# A helical minibinder against a Eubacteriales phosphoesterase

The starting design is a 94-residue minibinder that rests against a phosphoesterase from Eubacteriales, mainly through its third and fourth helices.

Target sequence: MKILIVSDTHKKHDNLVRILEQEENIDLMVHLGDSEGYEDYIAELAGCPLEIVSGNNDFFTDLDREKVLEVGKYQVLITHGHYYYVAMGVEDLKKEALGRGMDIVMFGHTHRPLLDYSKGIVTLNPGSVSFPRQEGRRPSYALMELDQEGEAHFKIKYL

Starting design: SMASELVRLLRRLFPRLLREVKRFLARVAEKFNANDPELIKRFREIRKQLFEGARERGVSMKELAEVLKPFIEIAKRAAEGDTEEAREFVREVR

Modelled complex:
Amino acid sequence: MKILIVSDTHKKHDNLVRILEQEENIDLMVHLGDSEGYEDYIAELAGCPLEIVSGNNDFFTDLDREKVLEVGKYQVLITHGHYYYVAMGVEDLKKEALGRGMDIVMFGHTHRPLLDYSKGIVTLNPGSVSFPRQEGRRPSYALMELDQEGEAHFKIKYL
Amino acid sequence: SMASELVRLLRRLFPRLLREVKRFLARVAEKFNANDPELIKRFREIRKQLFEGARERGVSMKELAEVLKPFIEIAKRAAEGDTEEAREFVREVR
């Protein structure tokens, strides 16, 4: 099972198209918010199931603010993260996710990739597909893959 | 202008949606509220109709994106109080 994790596409989708051309056999796409009204367009581009949450720049939206996904044996919390003040650090988000029994938490908002295995929870931000803020300014996304034993493997990829 | 471009694109690609888009943008310009449940529902319905219409009429994803861009931007600006483009659209669609 192969999951594509993207975030903060805003109004620019050419990098998303490049990712979808490069990555084969995507079973699920996760979008962590700030889609800015393009969620149906993104779903059509993906051509696979899409789980999407609202971000702080989403107007006219009835998207859920967060979701809990079951991915194999894992409980996954997905959120944009702005309610947890992730721009100031991930500690509140990690506490919330751990308190709810989550194995993995995925967030966006900061436009900076993060993959952290500490404190008993996998904490993942794919960065921004469109508007990266980290040094180097390369757009980024993440992959989550389940192996034949059902164990999850994560990576951050850059364009 | 974005309004004139949107009118032109809707007339060519989705002529049956002009009246619905006009009513929506007029309402957004009156209310200034992106969190209004009626406006959220209408925004979603118009987007659904654009995608359904595109499949039925053979409109490409590229052409659909060209319609979505000014539509979303005009609606968003109007909800924030910048109603110039929305009012221009309403005037241009009789």
């Amino acid at each position: 099972m192969k999951i594509l994790i993207v975030s903060d596409t805003h109004k620019k989708h050419d990098n998303l198209v490049r990712i979808l051309e490069q990555e084969e056999n995507i079973d699920l796409m996760v979008h962590l918010g700030d889609s800015e009204g393009y969620e149906d367009y993104i779903a059509e581009l993906a051509g696979c199931p899409l789980e999407i949450v609202s971000g702080n720049n989403d107007f006219f939206t009835d998207l859920d603010r967060e979701k809990v996904l079951e991915v194999g044996k894992y409980q996954v919390l997905i959120t944009h993260g702005h309610y947890y003040y992730v721009a100031m650090g991930v500690e509140d988000l990690k506490k919330e996710a751990l308190g709810r029994g989550m194995d993995i938490v995925m967030f966006g908002h900061t436009h900076r990739p993060l993959l952290d295995y500490s404190k008993g929870i996998v904490t993942l931000n794919p960065g921004s597909v469109s508007f990266p803020r980290q040094e180097g300014r390369r757009p980024s996304y993440a992959l989550m893959e389940l192996d034949q034993e059902g164990e999850a493997h994560f990576k951050i990829k850059y364009l | 202008s974005m309004a004139s471009e949107l009118v032109r694109l809707l007339r060519r690609l989705f002529p049956r949606l002009l009246r619905e888009v006009k009513r929506f943008l007029a309402r957004v310009a009156e209310k200034f509220n992106a969190n209004d449940p009626e406006l959220i529902k209408r925004f979603r319905e118009i987007r659904k109709q654009l995608f359904e219409g595109a499949r039925e009429r053979g409109v490409s994803m590229k052409e659909l994106a060209e319609v979505l861009k000014p539509f979303i931007e005009i609606a968003k600006r109007a909800a924030e109080g910048d109603t110039e483009e929305a009012r221009e659209f309403v005037r241009e669609v009789r």

Binder residues F24, V28, A34, L39, I40, F43 and A79 gather around F60, which lies in a target loop. Binder F51, M61, A65 and L68 meet Y41 on a target helix. Salt bridges link binder R44, R47, R55, E73 and K76 to target D62, E39, E44, K11 and E36, respectively. All structures and effects on binding described here are computed, not measured in a laboratory.

## 1. Position 65

Substituting A to S at position 65, in helix 4, is predicted to weaken binding. Both side chains lie against target Y41, so the contacts offer no clear explanation. The starting design remains the current lead.

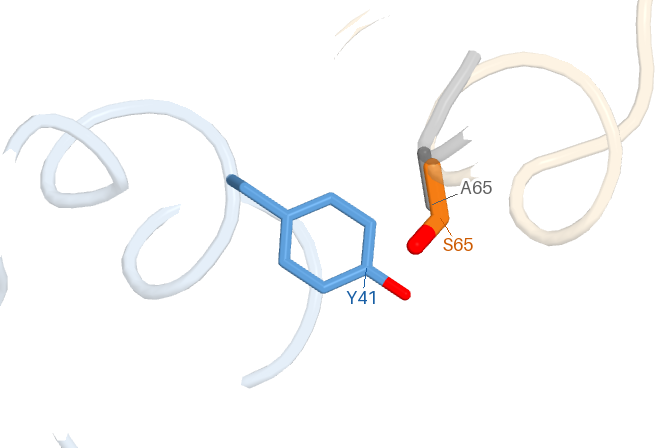
A to S at position 65 beside target Y41, with the old side chain gray, the new one orange and target residues blue. Only one of the repeated predictions is pictured each time, with dashes for its possible hydrogen bonds; the discussion ignores those that don't recur across predictions.

## 2. Position 44

R to K at position 44, in helix 3, is computed to be favorable. Lysine preserves the positive charge and the salt bridge to target D62, while binder A75 gains contact with target F60. The smaller cation may let the binder settle slightly differently. This variant becomes the current lead.

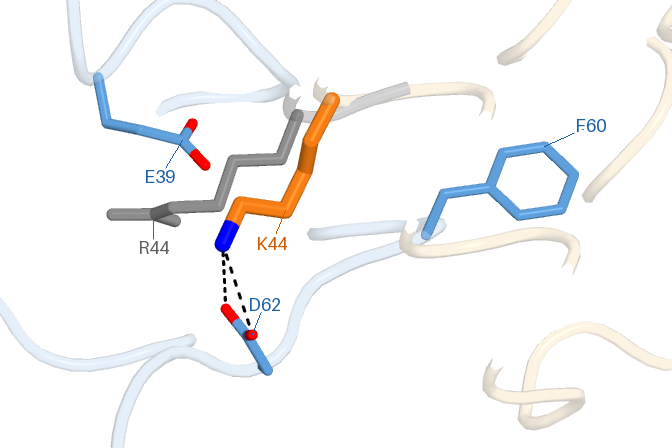
R to K at position 44, with target E39, F60 and D62.

## 3. Positions 43 and 61

F to W at position 43 and M to F at position 61 are together predicted to be strongly deleterious. In helix 3, W43 still meets target F59 and F60. In helix 4, F61 still meets target Y41, E44 and L45, but its backbone no longer hydrogen-bonds to Y41. Binder A75 also loses target F60. Added bulk may disturb the fit, although neither substitution is isolated here. Both are discarded.

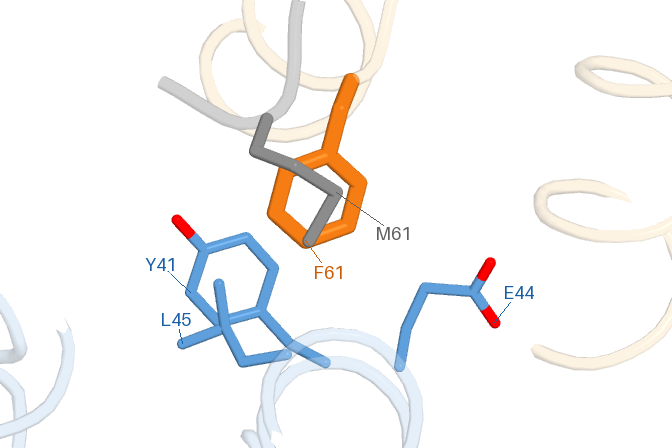
M to F at position 61, with target Y41, E44 and L45.

## 4. Position 40

I to Y at position 40, in helix 3, is predicted to weaken binding greatly. Isoleucine fits against target F60, T61 and D62, whereas the tyrosine variant cannot be placed reliably. The ring may be too large for this site, and the current lead keeps isoleucine.

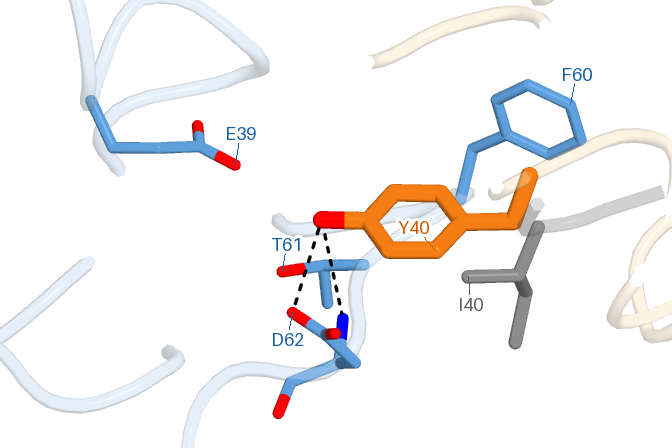
I to Y at position 40, with target E39, F60, T61 and D62.

## 5. Position 76

K to R at position 76, in helix 4, is predicted to be neutral. Arginine keeps contact with target F59, gives up the salt bridge to target E36 and lies against the like-charged target K11. The added packing may offset the poorer charge pairing. Lysine stays.

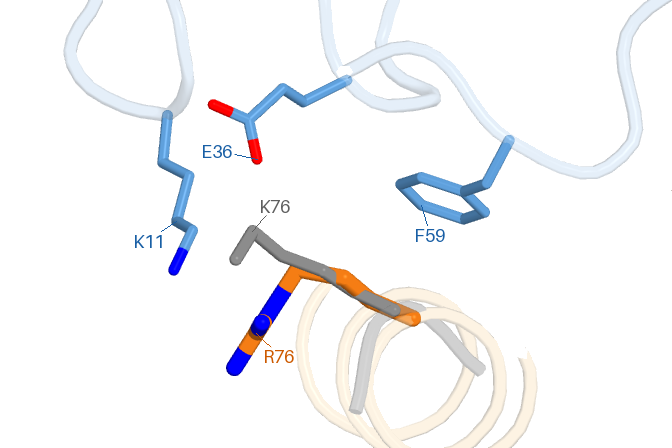
K to R at position 76, with target K11, E36 and F59.

## 6. Position 64

Predicted binding is essentially unchanged by L to S at position 64, in helix 4. Leucine's contact with target Y41 disappears, while binder R47 and L68 gain packing against target D40 and Y38, respectively, perhaps in compensation. The substitution is not carried forward.

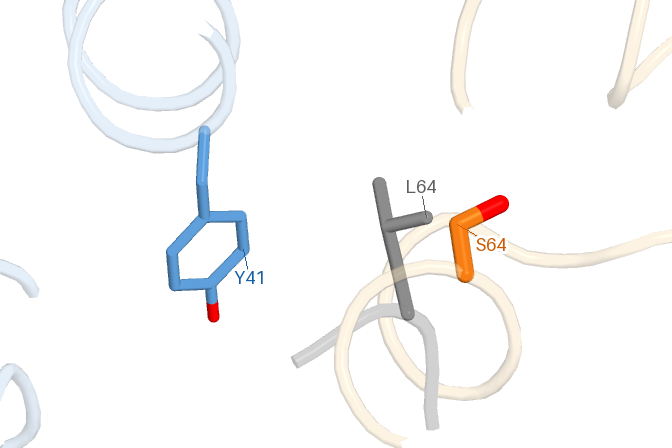
L to S at position 64, with target Y41.

## 7. Positions 47 and 76

Combining R to S at position 47 with K to L at position 76 is computed to be unfavorable. From helix 3, R47 hydrogen-bonds to the backbone of target G37 and pairs with target E39 and D40; serine only grazes D40. Binder L76 touches target F59 and F60 but cannot form the salt bridge to E36.

Binder K44 takes over the bridges to target E39 and D40, and binder E80 reaches target F59, but binder V28 and A75 lose target F60. The gains apparently fall short of the losses, and the current lead stands.

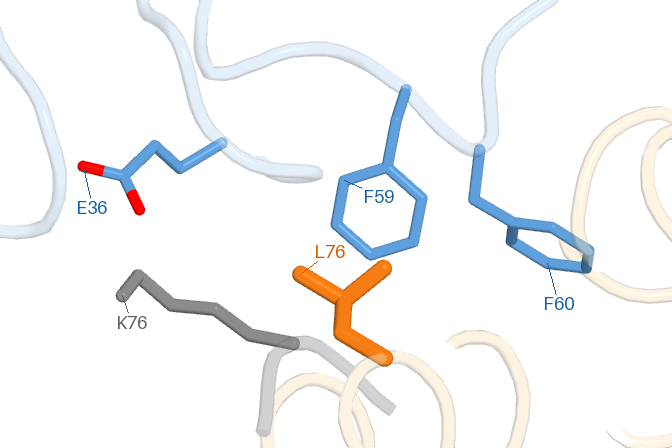
K to L at position 76, with target E36, F59 and F60.

## 8. Positions 28 and 75

A variant with V to D at position 28 and A to M at position 75 is predicted to weaken binding. M75, in helix 4, maintains contact with target F60, but both position 28 and F24 in helix 2 lose it. A carboxylate probably suits this nonpolar cluster poorly, though crowding by methionine could also contribute. Neither is kept.

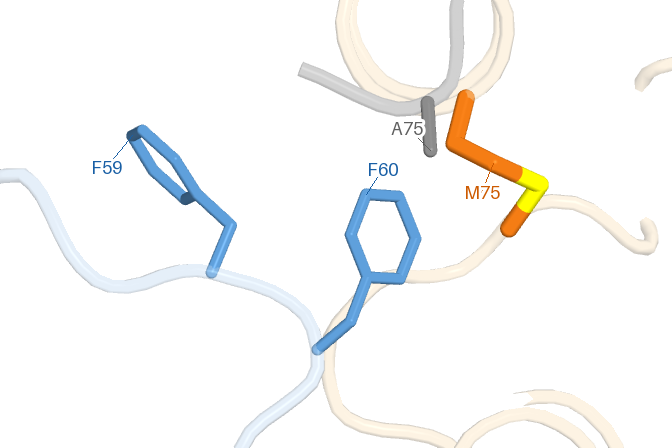
A to M at position 75, with target F59 and F60.

## 9. Position 43

F to D at position 43 is computed to be highly unfavorable. Phenylalanine nestles against target F59 and F60, while the aspartate variant has no dependable modelled placement. A small charged group is presumably a poor partner for these rings. The current lead retains F43.

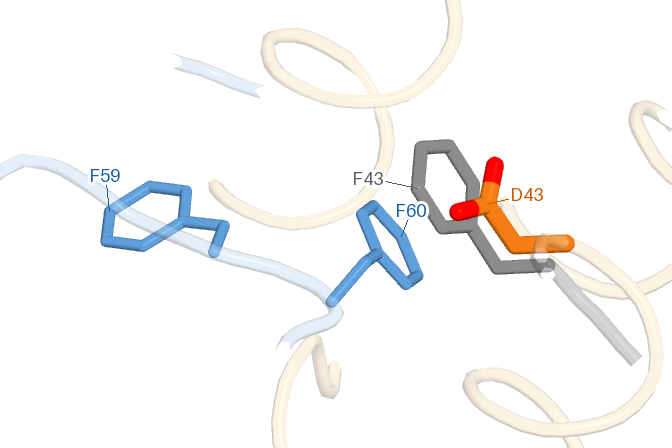
F to D at position 43, with target F59 and F60.

## 10. Positions 34 and 65

Pairing A to S at position 34 with A to K at position 65 is predicted to strengthen binding. In the current lead, loop residue A34 only brushes target F60. Serine packs against target F59 and F60 and restores the backbone-to-backbone hydrogen bond with F60 seen in the starting design.

Binder K65 reaches well beyond alanine's contact with target Y41: it also lies along target Y38 and hydrogen-bonds to target H13 and the backbone of target K11. Binder F43 gains contact with target G37. Either substitution, or both, could supply the benefit, and the pair passes into the new current lead.

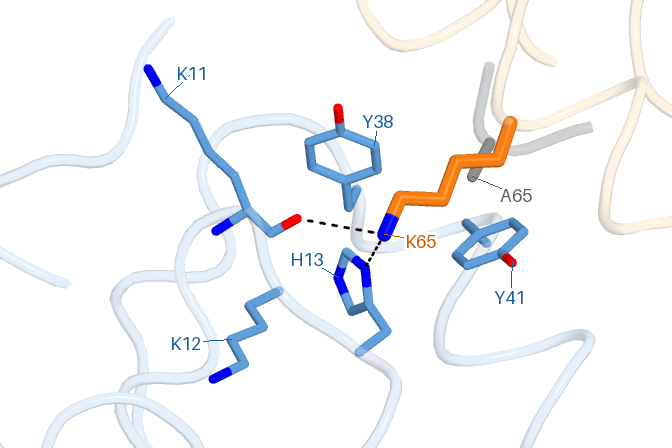
A to K at position 65, with target K11, K12, H13, Y38 and Y41.

## 11. Position 76

In this new background, K to R at position 76 has little computed effect. Both residues touch target F59 and sit near the positive target K11, but only lysine pairs with target E36. That bridge appears dispensable, and the current lead is unchanged.

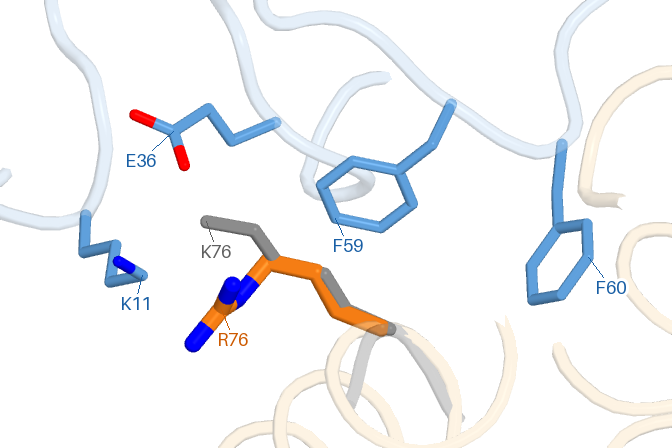
K to R at position 76, with target K11, E36, F59 and F60.

## 12. Position 43

On its own, F to W at position 43 is predicted to be strongly deleterious. Tryptophan keeps target F60 and trades target G37 for F59, while binder A75 loses F60, as it does in variant 3. Aromatic character alone seems insufficient, and the larger ring may push neighboring residues away from the target. Phenylalanine is retained.

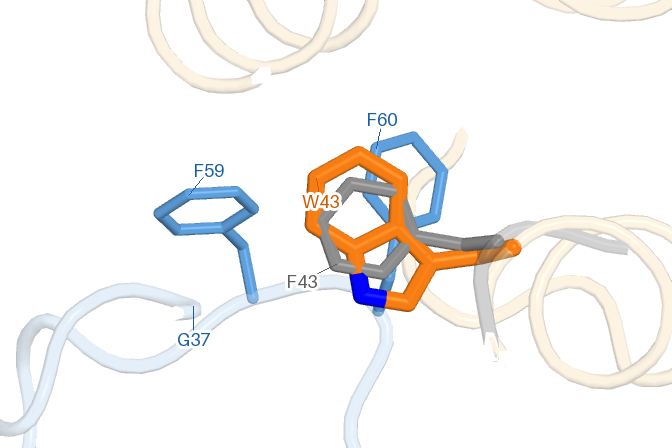
F to W at position 43, with target G37, F59 and F60.

## 13. Position 34

S to P at position 34 is predicted to weaken binding sharply. Proline still touches target F60 but loses the backbone hydrogen bond and the contact with target F59, and binder F43 parts from target G37. Proline lacks an amide hydrogen and restricts backbone shape, either of which could disrupt the pairing of the loops. Serine stays.

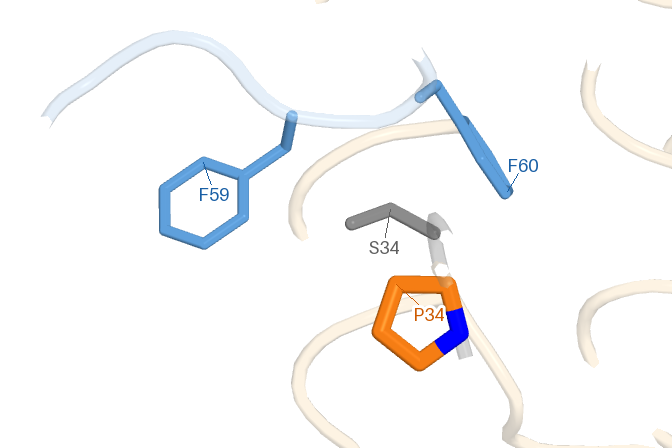
S to P at position 34, with target F59 and F60.

## 14. Positions 51 and 72

F to I at position 51, made together with I to G at position 72, is computed to be very unfavorable. In helix 3, I51 keeps target D40 but loses Y41 and E44. In helix 4, G72 loses target G37 and Y38 and scarcely reaches F59. Binder F43 also loses target G37. Reduced packing is a likely cause, though the share of each site is unknown. The variant is dropped.

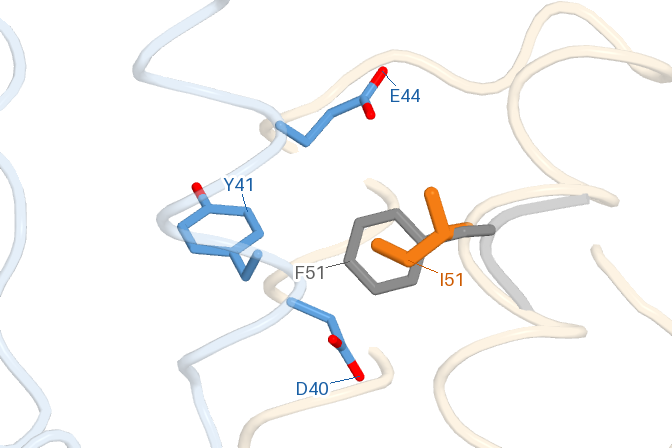
F to I at position 51, with target D40, Y41 and E44.

## 15. Positions 52 and 76

E to A at position 52 with K to R at position 76 is predicted to be neutral. Position 52, in helix 3, makes no lasting contact with the target in either form. Arginine again forgoes the bridge to target E36, and binder F43 loses target G37, at no evident net cost. Neither substitution is adopted.

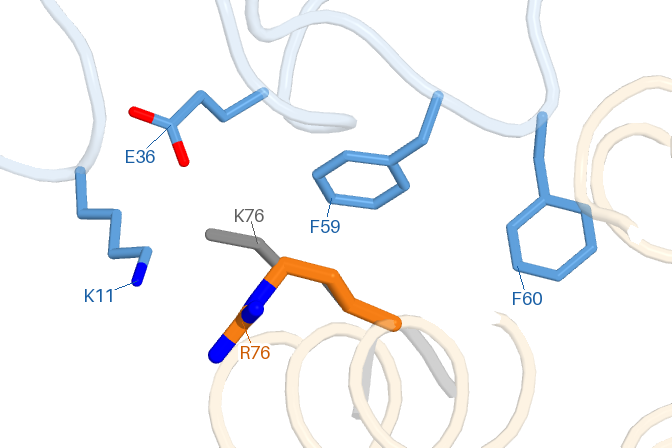
K to R at position 76, with target K11, E36, F59 and F60.

## 16. Positions 44 and 65

Together, K to Y at position 44 and K to Q at position 65 are predicted to weaken binding greatly. Tyrosine loses the salt bridge to target D62 and finds no stable partner. Glutamine touches and hydrogen-bonds to target Y41 but misses target K11, H13 and Y38. Binder R55 also loses its bridge to target E44, and binder A75 its contact with target F60. Losses at either site could account for the result, and both lysines remain.

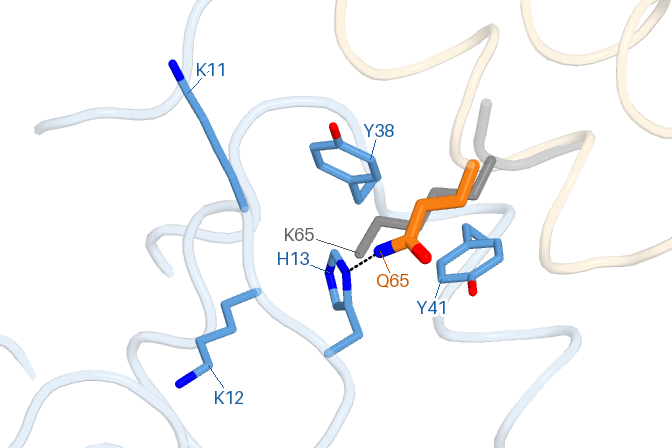
K to Q at position 65, with target K11, K12, H13, Y38 and Y41.

## The final design and what the target favors

The best design is variant 10, which carries A to S at position 34, R to K at position 44 and A to K at position 65. Its predicted binding is far better than that of the starting design, and its interface is modelled with confidence.

Final design: SMASELVRLLRRLFPRLLREVKRFLARVAEKFNSNDPELIKRFKEIRKQLFEGARERGVSMKELKEVLKPFIEIAKRAAEGDTEEAREFVREVR

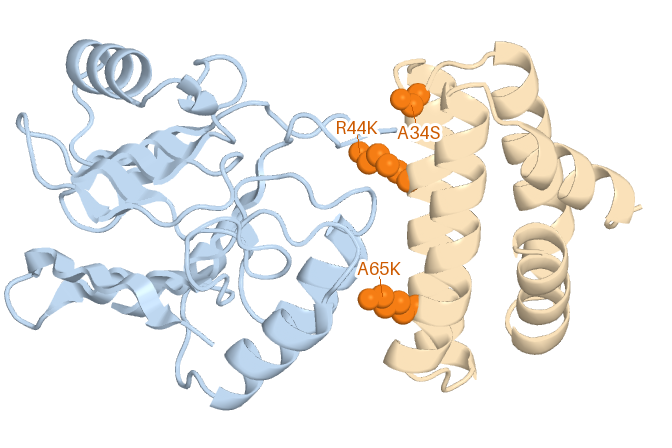
The final complex, with the target pale blue, the binder pale orange and side chains that differ from the start as orange spheres.

The predictions favor a closely fitted, nonpolar pocket around target F60, with I40 and F43 supported by binder F24, V28, L39, A75 and A79. Beside it, they favor a small residue such as serine at position 34, with a backbone free to hydrogen-bond. Around target Y38 and Y41, the preferred design offers substantial hydrophobic side chains in F51, M61, L68 and I72, plus the long reach of K65. Its positive K44, R47 and R55 complement the target's acidic residues.

Positions 52 and 64 appear tolerant of the substitutions tried, and position 76 accepts lysine or arginine. The predictions most clearly disfavor tyrosine at 40, tryptophan or aspartate at 43, and proline at 34. Less certainly, because the evidence comes from paired substitutions, they disfavor a negative charge at 28, smaller side chains at 51 and 72, and removal of the positive side chains at 44, 47 and 65.